Substitutions in a nanobody against a Myxococcales DjlA-domain protein

The nanobody covers a largely helical surface on its target, a co-chaperone DjlA N-terminal domain-containing protein from a Myxococcales bacterium. This surface mixes leucine and alanine side chains with polar and charged ones, many of them acidic. Every structure and binding effect described here is predicted by computation, not measured.

Target sequence: MSYSNPLDNLRSVRENEHFVKSNSDALEAMRLRKKAREMGEATGVTDEDLINHLVELGIDVETVRILHLVPMIQVAWANGHIDQEERALIELAAQGRGVNERPKARALLTEMLSRPPTADLCNTALDFCRLVLTAEGDDGSGIENLQELALRVAEAHGGFFGIGAVTDSERRALEQISERLHRK

Starting nanobody sequence: EVQLVESGGGLVQPGGSLRLSCAASGRTSSILAVGWFRQAPGKGRELVASIAWDGDNTYYPDSVEGRFTISRDNAKRMVYLQMNSLRAEDTAVYYCAALASINSGGFRLYWGQGTQVTVSS

Computed backbone of the complex, before any changes:
């Protein structure tokens, strides 16, 4: 009984490989749905499409706190690189947001300071900030403060205190951020 | 509103140590984090250490190579930077900065006036 039909063995292997691949896709979908539920519960955001998109972009409950830093990071990248003063401001804000306590959040921030985040991630982060900062009766002051931090990054550019030195690229980034944060 | 005053700078030989102090006053209960920055001649400001106001979490960039320690005493409203094994490259004006919360989740940044550290043989 040491030998069986080779044709049956080959057919069985092909069927098993297909079955394993289908189950792997299903397991991944369940994992993403679980992450979306955890994010919705942790943040209080009920916009399921936004939460699902954040999860698709790799954001979870540990890394979601970085999204408030995105306006600063967008402005810092507006001239194609992040200079030392811009980086320093973002690092201090990250400390205040508890990023350094969370290894996944720290790693994500390091990546965002090494390469510009995609426009999709930036816009999704701004939409998230808009919803969180206008929820629970907020009068819009959270949005104004977020814009003020982004402006301070633009002003820090170039090492000469930054006052009056905001470039056209930084100004355009600030305008795009403002427009997105005020969408209805 | 938060005011910050640095002290403890001076002239030190390579390999020496200095301890910088940052005295915070005003609405210090709003402080979320404090950082020490330095600005060398001809360069931008660089964060060299930060600490969460209400915890023990600290951050140091690789450039200080474990030679600096930030600490705080919230009862005295003080933040300290202990700098050891100092090198000529550490010569800079050192500033403390505070990130403070304001209404509804916004933040404001406050700076001290700076204190000069010179490492020279």
């Amino acid at each position: 009984m040491s030998y069986s039909n080779p044709l049956d063995n080959l057919r069985s292997v092909r069927e098993n490989e297909h079955f394993v691949k289908s189950n792997s896709d299903a397991l991944e979908a369940m994992r993403l749905r679980k992450k979306a539920r955890e994010m919705g519960e942790a943040t209080g955001v009920t916009d399921e499409d936004l939460i699902n998109h954040l999860v698709e972009l790799g954001i979870d409950v540990e890394t979601v706190r970085i999204l408030h830093l995105v306006p600063m990071i967008q402005v810092a990248w507006a001239n194609g690189h992040i200079d030392q003063e811009e980086r320093a401001l973002i690092e201090l804000a990250a400390q205040g947001r508890g990023v350094n306590e969370r290894p996944k959040a720290r790693a994500l921030l390091t990546e965002m300071l090494s390469r510009p985040p995609t426009a999709d991630l930036c816009n999704t982060a701004l939409d998230f900030c808009r919803l969180v900062l206008t929820a629970e009766g907020d009068d819009g002051s959270g949005i104004e403060n977020l814009q003020e931090l982004a402006l301070r990054v633009a002003e820090a550019h170039g090492g000469f205190f930054g006052i009056g030195a905001v470039t056209d690229s930084e100004r355009r980034a600030l305008e795009q951020i403002s427009e997105r944060l005020h969408r209805k | 509103e938060v005011q910050l005053v640095e002290s403890g700078g001076g002239l030190v030989q390579p390999g020496g140590s200095l301890r910088l102090s940052c005295a915070a006053s005003g609405r210090t209960s709003s402080i979320l984090a404090v950082g020490w920055f330095r600005q060398a001649p001809g360069k931008g400001r660089e964060l060299v250490a930060s600490i969460a106001w209400d915890g023990d979490n600290t951050y140091y960039p690789d450039s200080v190579e474990g030679r600096f320690t930030i600490s705080r005493d919230n009862a005295k409203r003080m933040v300290y930077l202990q700098m050891n094994s100092l090198r000529a490259e550490d010569t800079a004006v050192y500033y403390c900065a505070a990130l403070a919360s304001i209404n509804s989740g916004g933040f404001r940044l406050y700076w001290g006036q700076g204190t000069q550290v010179t490492v020279s043989s």

Residues are numbered sequentially along each chain, without an antibody numbering scheme. At the start, the nanobody's framework residues Phe37 and Leu47 rest on the target helix that carries Ala88 and Leu92. CDR2 meets the target's Gln95, Asn100 and Glu101, while CDR3 reaches its Asn145, Glu148 and Leu149. Each step alters the running best, initially the starting design, and is compared with it.

Step 1. I51T, in CDR2, reduces predicted binding. Both isoleucine and threonine only graze the target's Gln95, but the neighbors change: the binder's Asn57 loses a hydrogen bond to Gln95, and its Tyr59 shifts from the target's Glu91 to Ala88. Position 51 usually faces a nanobody's core, so a smaller, polar residue may support the loop less well.

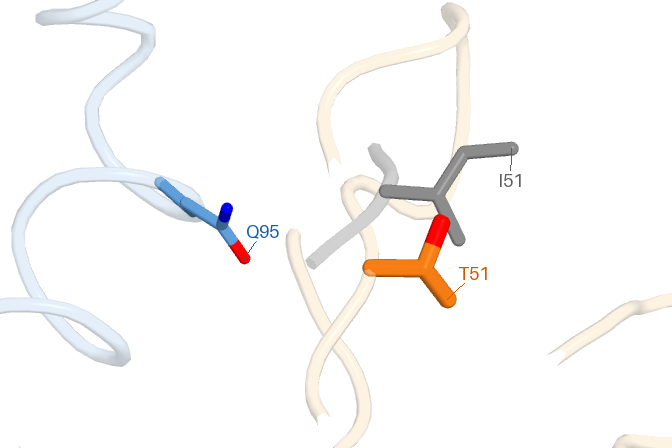
I51T beside the target's Gln95, with the old side chain gray, the new one orange and target residues blue. Throughout, dashed lines are the polar contacts of just the one model drawn; only those that persist from model to model count as bonds in the text.

Step 2. Y59L, also in CDR2, is predicted to destabilize the complex. Tyrosine lies against the target's Glu91 and Asn100, whereas leucine merely brushes Glu91 and Gln95. The shorter side chain probably cannot cover this polar patch as the broad ring does.

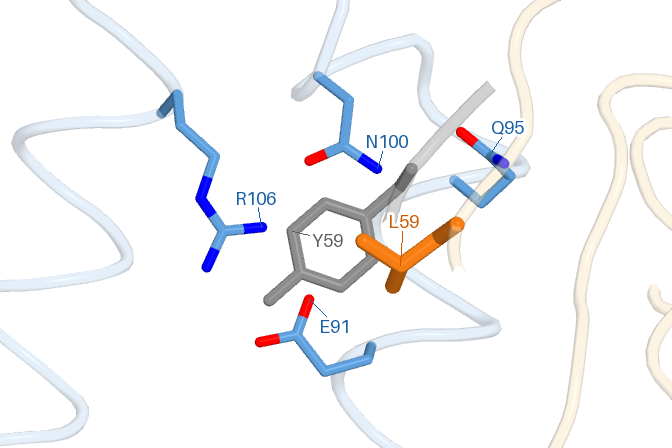
Y59L with the target's Glu91, Gln95, Asn100 and Arg106.

Step 3. With S50Q in CDR2 and S104L in CDR3, predicted binding is greatly reduced, and the model cannot place the nanobody reliably. Before the change, the binder's Ser50 hydrogen-bonds to the target's Gln95, and its Ser104 sits loosely near the target's Leu133, Asp138, Ser141 and Gly142. Glutamine may be too long for the space beside Gln95, but either substitution could be responsible.

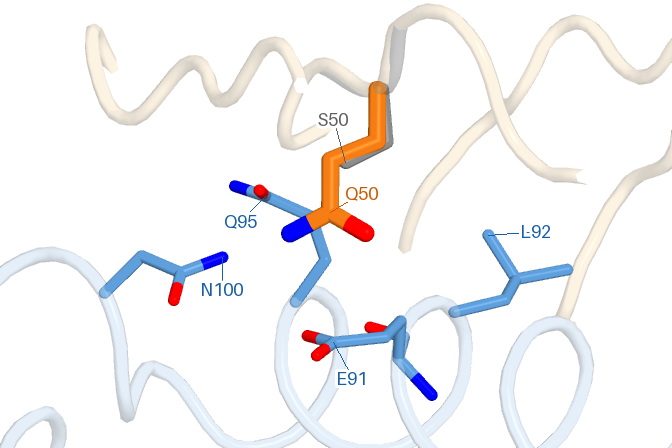
S50Q overlaid on the earlier pose, with the target's Glu91, Leu92, Gln95 and Asn100.

Step 4. S104D alone reduces predicted binding. The serine's light contacts give way to equally light ones between aspartate and the target's Val132 and Glu136. A negative charge is plausibly unwelcome near the target's acidic Glu136 and Asp138.

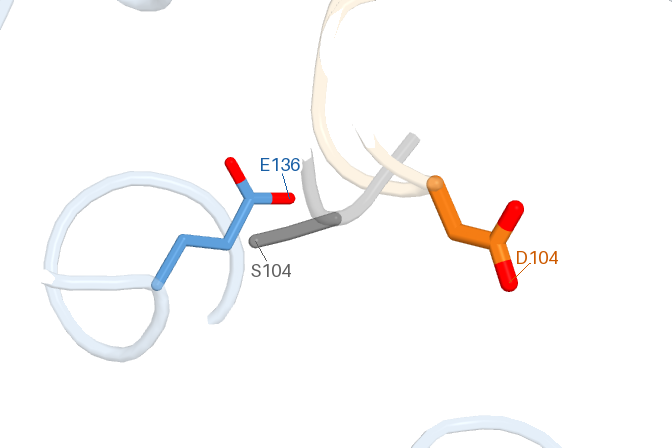
S104D with the target's Glu136.

Step 5. G55S, in CDR2, is predicted to stabilize the complex. Glycine makes no lasting contact, while serine forms a hydrogen bond to the target's Glu101. A hydroxyl is a good donor for a carboxylate and adds little bulk, which likely explains the gain. This variant becomes the running best.

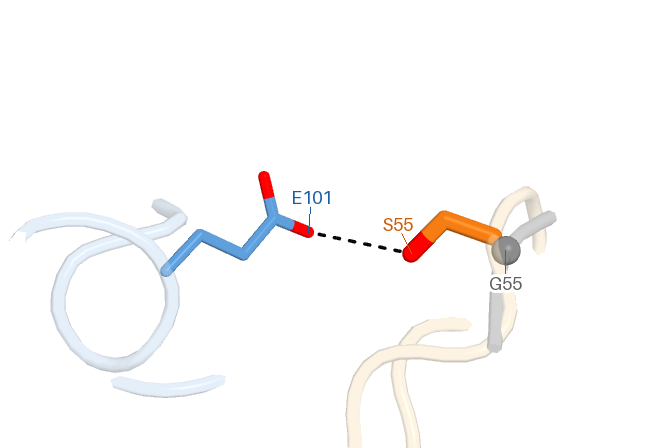
G55S with the target's Glu101.

Step 6. I51K sharply reduces predicted binding and leaves no dependable pose. Since the isoleucine hardly meets the target's Gln95, lost contact is an unlikely cause. As with threonine, the loop may be missing a hydrophobic support, now with the added cost of burying a charge.

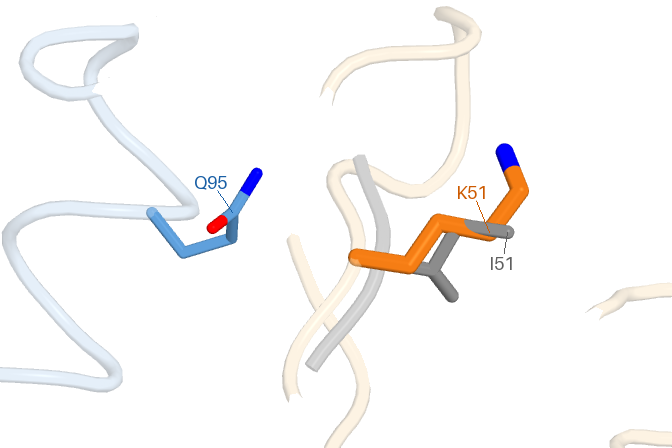
I51K with the target's Gln95.

Step 7. G35Y, at the end of CDR1, is predicted to destabilize the complex severely. The glycine is in faint contact with the target's Leu92; with tyrosine, the binder's position becomes uncertain. Glycine probably leaves room for the target helix that an aromatic ring would occupy.

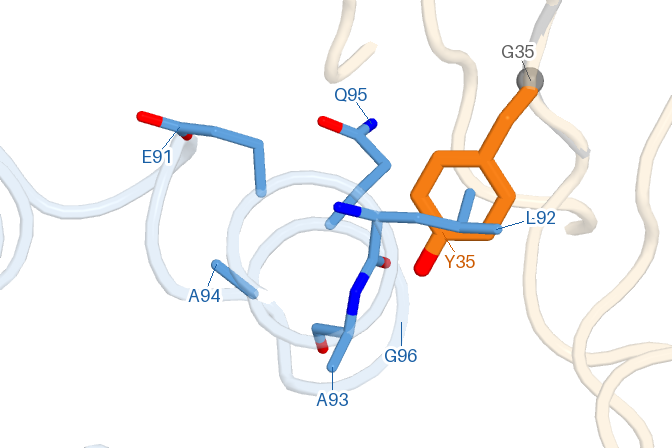
G35Y overlaid on the earlier pose, with the target's Glu91 through Gly96.

Step 8. Predicted binding is much reduced by L109N in CDR3, and no clear arrangement of the chains emerges. The original leucine only skims the target's Leu89 and Leu92, too little contact to explain so large an effect. It may help shape CDR3 or shield this hydrophobic patch, roles that suit a polar amide poorly.

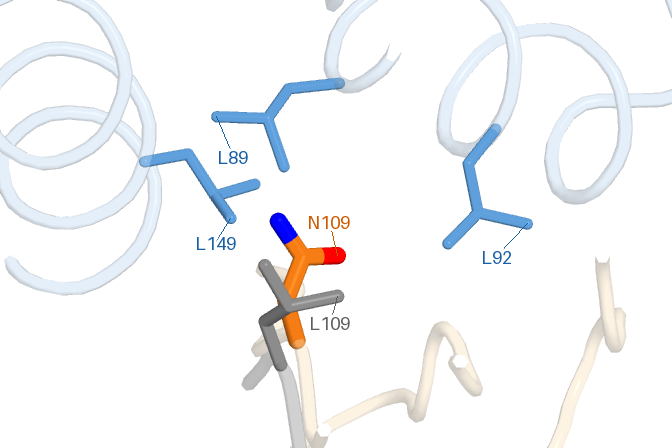
L109N with the target's Leu89, Leu92 and Leu149.

Step 9. N103H and G105L, both in CDR3, together improve predicted binding. Asn103 has no persistent partner, but histidine hydrogen-bonds to the target's Ser141 and lies against it and Gly142. Gly105 just reaches the target's Leu133, whereas leucine nestles among its His68, Cys129, Val132 and Leu133, a mostly hydrophobic pocket. The binder's Ser104 also gains a hydrogen bond to the target's Glu136 and a backbone bond to Arg97, and framework Arg45 gains a backbone bond to the target's Glu85. Either substitution could contribute, and both join the running best.

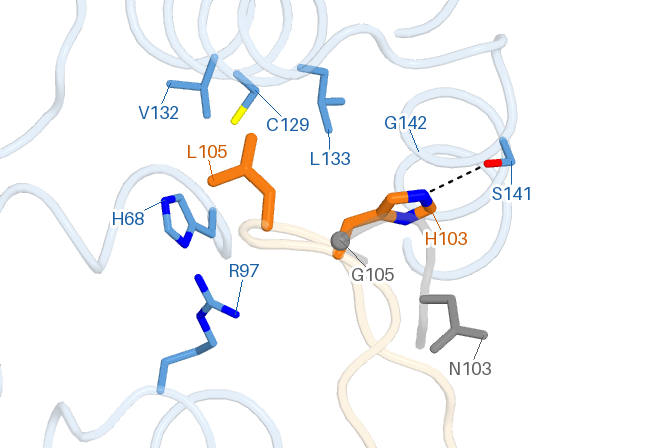
N103H and G105L with the target's His68, Arg97, Cys129, Val132, Leu133, Ser141 and Gly142.

Step 10. Pairing L32I in CDR1 with A97Q at the base of CDR3 greatly reduces predicted binding. Isoleucine keeps leucine's contact with the target's Gly96, and glutamine presses on the target's Leu92, which alanine scarcely reaches. However, the binder's Ser50 loses a hydrogen bond to the target's Gln95. A larger, polar residue against Leu92 may displace the helix, though the two effects cannot be separated.

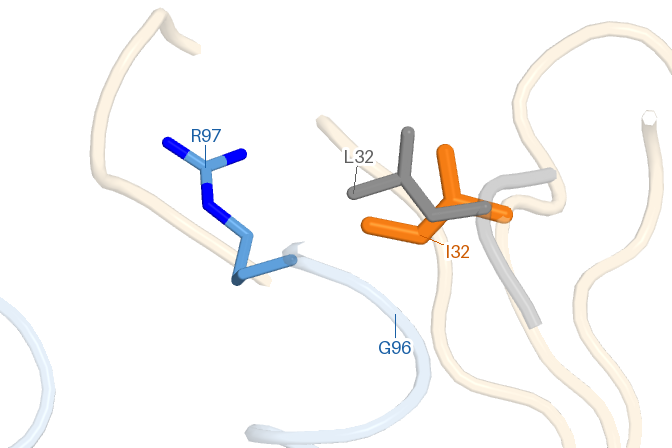
L32I with the target's Gly96 and Arg97.

Step 11. G35D is predicted to be strongly destabilizing, with no trustworthy model of the complex. Aspartate would put a charge where glycine borders the target's hydrophobic Leu92. Given the similar result with tyrosine, lack of space is the simplest shared explanation.

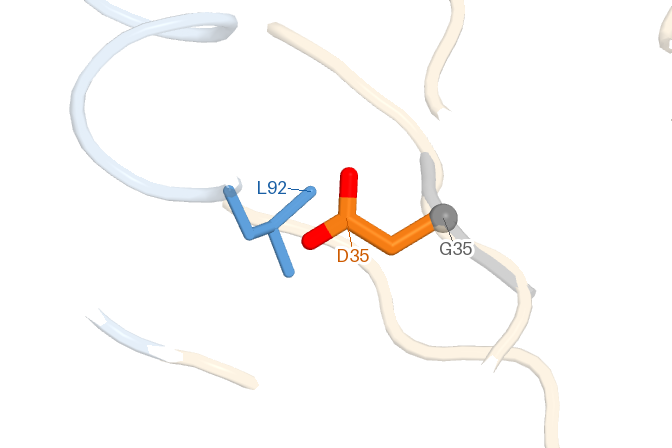
G35D overlaid on the earlier pose, with the target's Leu92.

Step 12. Predicted binding is improved by N57D in CDR2. Aspartate keeps the backbone hydrogen bond to the target's Gln95, but gives up asparagine's side-chain bond to it and the contact with Glu101. Instead it rests against Gln95 and hydrogen-bonds to the target's Asn100, whose amide is a natural donor for a carboxylate. Elsewhere the binder's Leu32 gains contact with the target's Arg97, while its Ala33, Phe37 and Gly44 lose contacts with the target's Gln95, Ala88 and Gln84, respectively. The new bond may tip this mixed exchange, and Asp57 is carried forward.

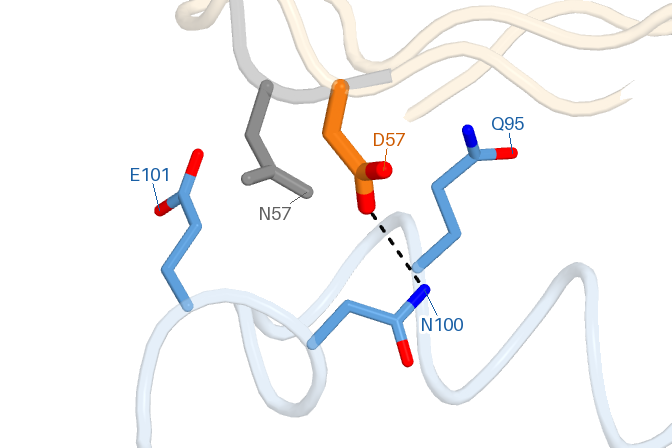
N57D with the target's Gln95, Asn100 and Glu101.

Step 13. S50T is predicted to destabilize the complex. Threonine retains serine's side-chain hydrogen bond to the target's Gln95 and packs against it and Leu92, but the backbone bond disappears. The binder's Ala33, Phe37 and Leu47 gain contacts, yet its Asp57 no longer bonds to the target's Asn100 or rests on Gln95, and its Leu32 leaves the target's Arg97. The extra methyl group seems to buy packing at the expense of a more useful polar network.

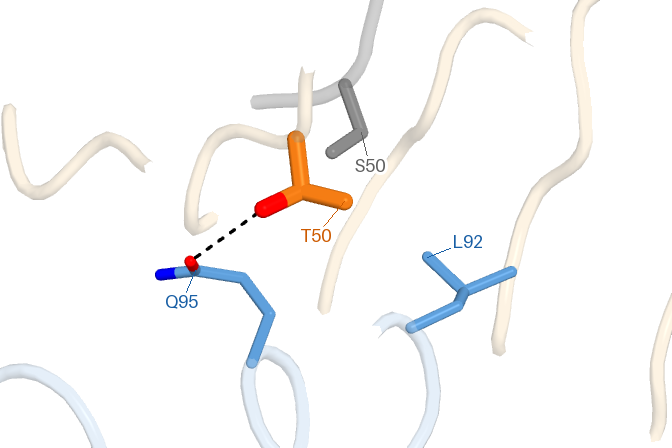
S50T with the target's Leu92 and Gln95.

Step 14. Combining S50A with G106Q in CDR3 reduces predicted binding by a wide margin, leaving the pose unresolved. Alanine lacks the hydroxyl that bonds to the target's Gln95. The binder's Gly106 makes a backbone hydrogen bond to the target's Arg97, in a conformation that glutamine may not tolerate. Neither substitution can be singled out.

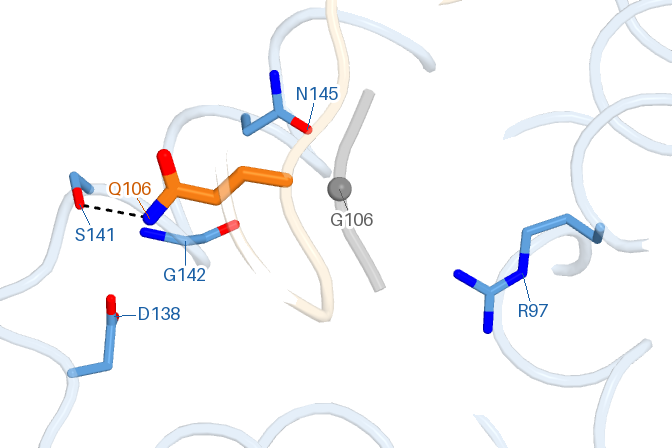
G106Q with the target's Arg97, Asp138, Ser141, Gly142 and Asn145.

Step 15. A52N, in CDR2, leaves predicted binding essentially unchanged. Alanine is only lightly in touch with the target's Gln95, whereas asparagine hydrogen-bonds to its backbone. The binder's Asp57, however, now lies against the target's like-charged Glu101, and repulsion may cancel the gain. The running best keeps Ala52.

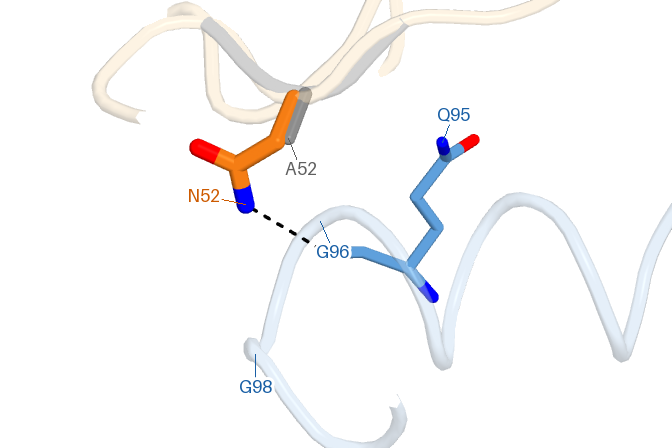
A52N with the target's Gln95, Gly96 and Gly98.

The best design overall comes from step 12 and carries G55S, N57D, N103H and G105L. Its interface is modelled with confidence, and its predicted binding is greatly improved over the start.

Final nanobody sequence: EVQLVESGGGLVQPGGSLRLSCAASGRTSSILAVGWFRQAPGKGRELVASIAWDSDDTYYPDSVEGRFTISRDNAKRMVYLQMNSLRAEDTAVYYCAALASIHSLGFRLYWGQGTQVTVSS

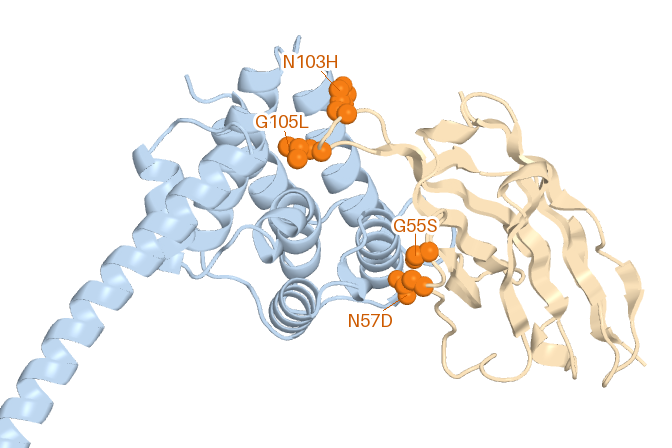
The final complex, with the target pale blue, the binder pale orange and the side chains that differ from the start as orange spheres.

Against this target, the predictions favor small polar side chains in CDR2: Ser50 for the target's Gln95, Ser55 for its Glu101 and Asp57 for its Asn100. The target's helix from Ala88 to Gly96 suits hydrophobic cover from the binder's Leu32, Phe37, Leu47 and Leu99. In CDR3, they favor His103 and Leu105 as a pair, the first against the target's Ser141 and the second in the pocket by Val132 and Leu133. The binder's Phe107 covers the target's His68, Leu69, Met72, Ala93 and Leu149, its Arg108 forms a salt bridge with Glu148, and the backbone of its residues 104 to 106 holds the target's Arg97.

The predictions argue against adding bulk at binder position 35 or 50, exchanging Tyr59 for leucine, making Ile51 or Leu109 polar, and placing an acid at 104. They also suggest that a lightly touching residue can be important, and that a new contact helps only if the rest of the interface does not pay for it.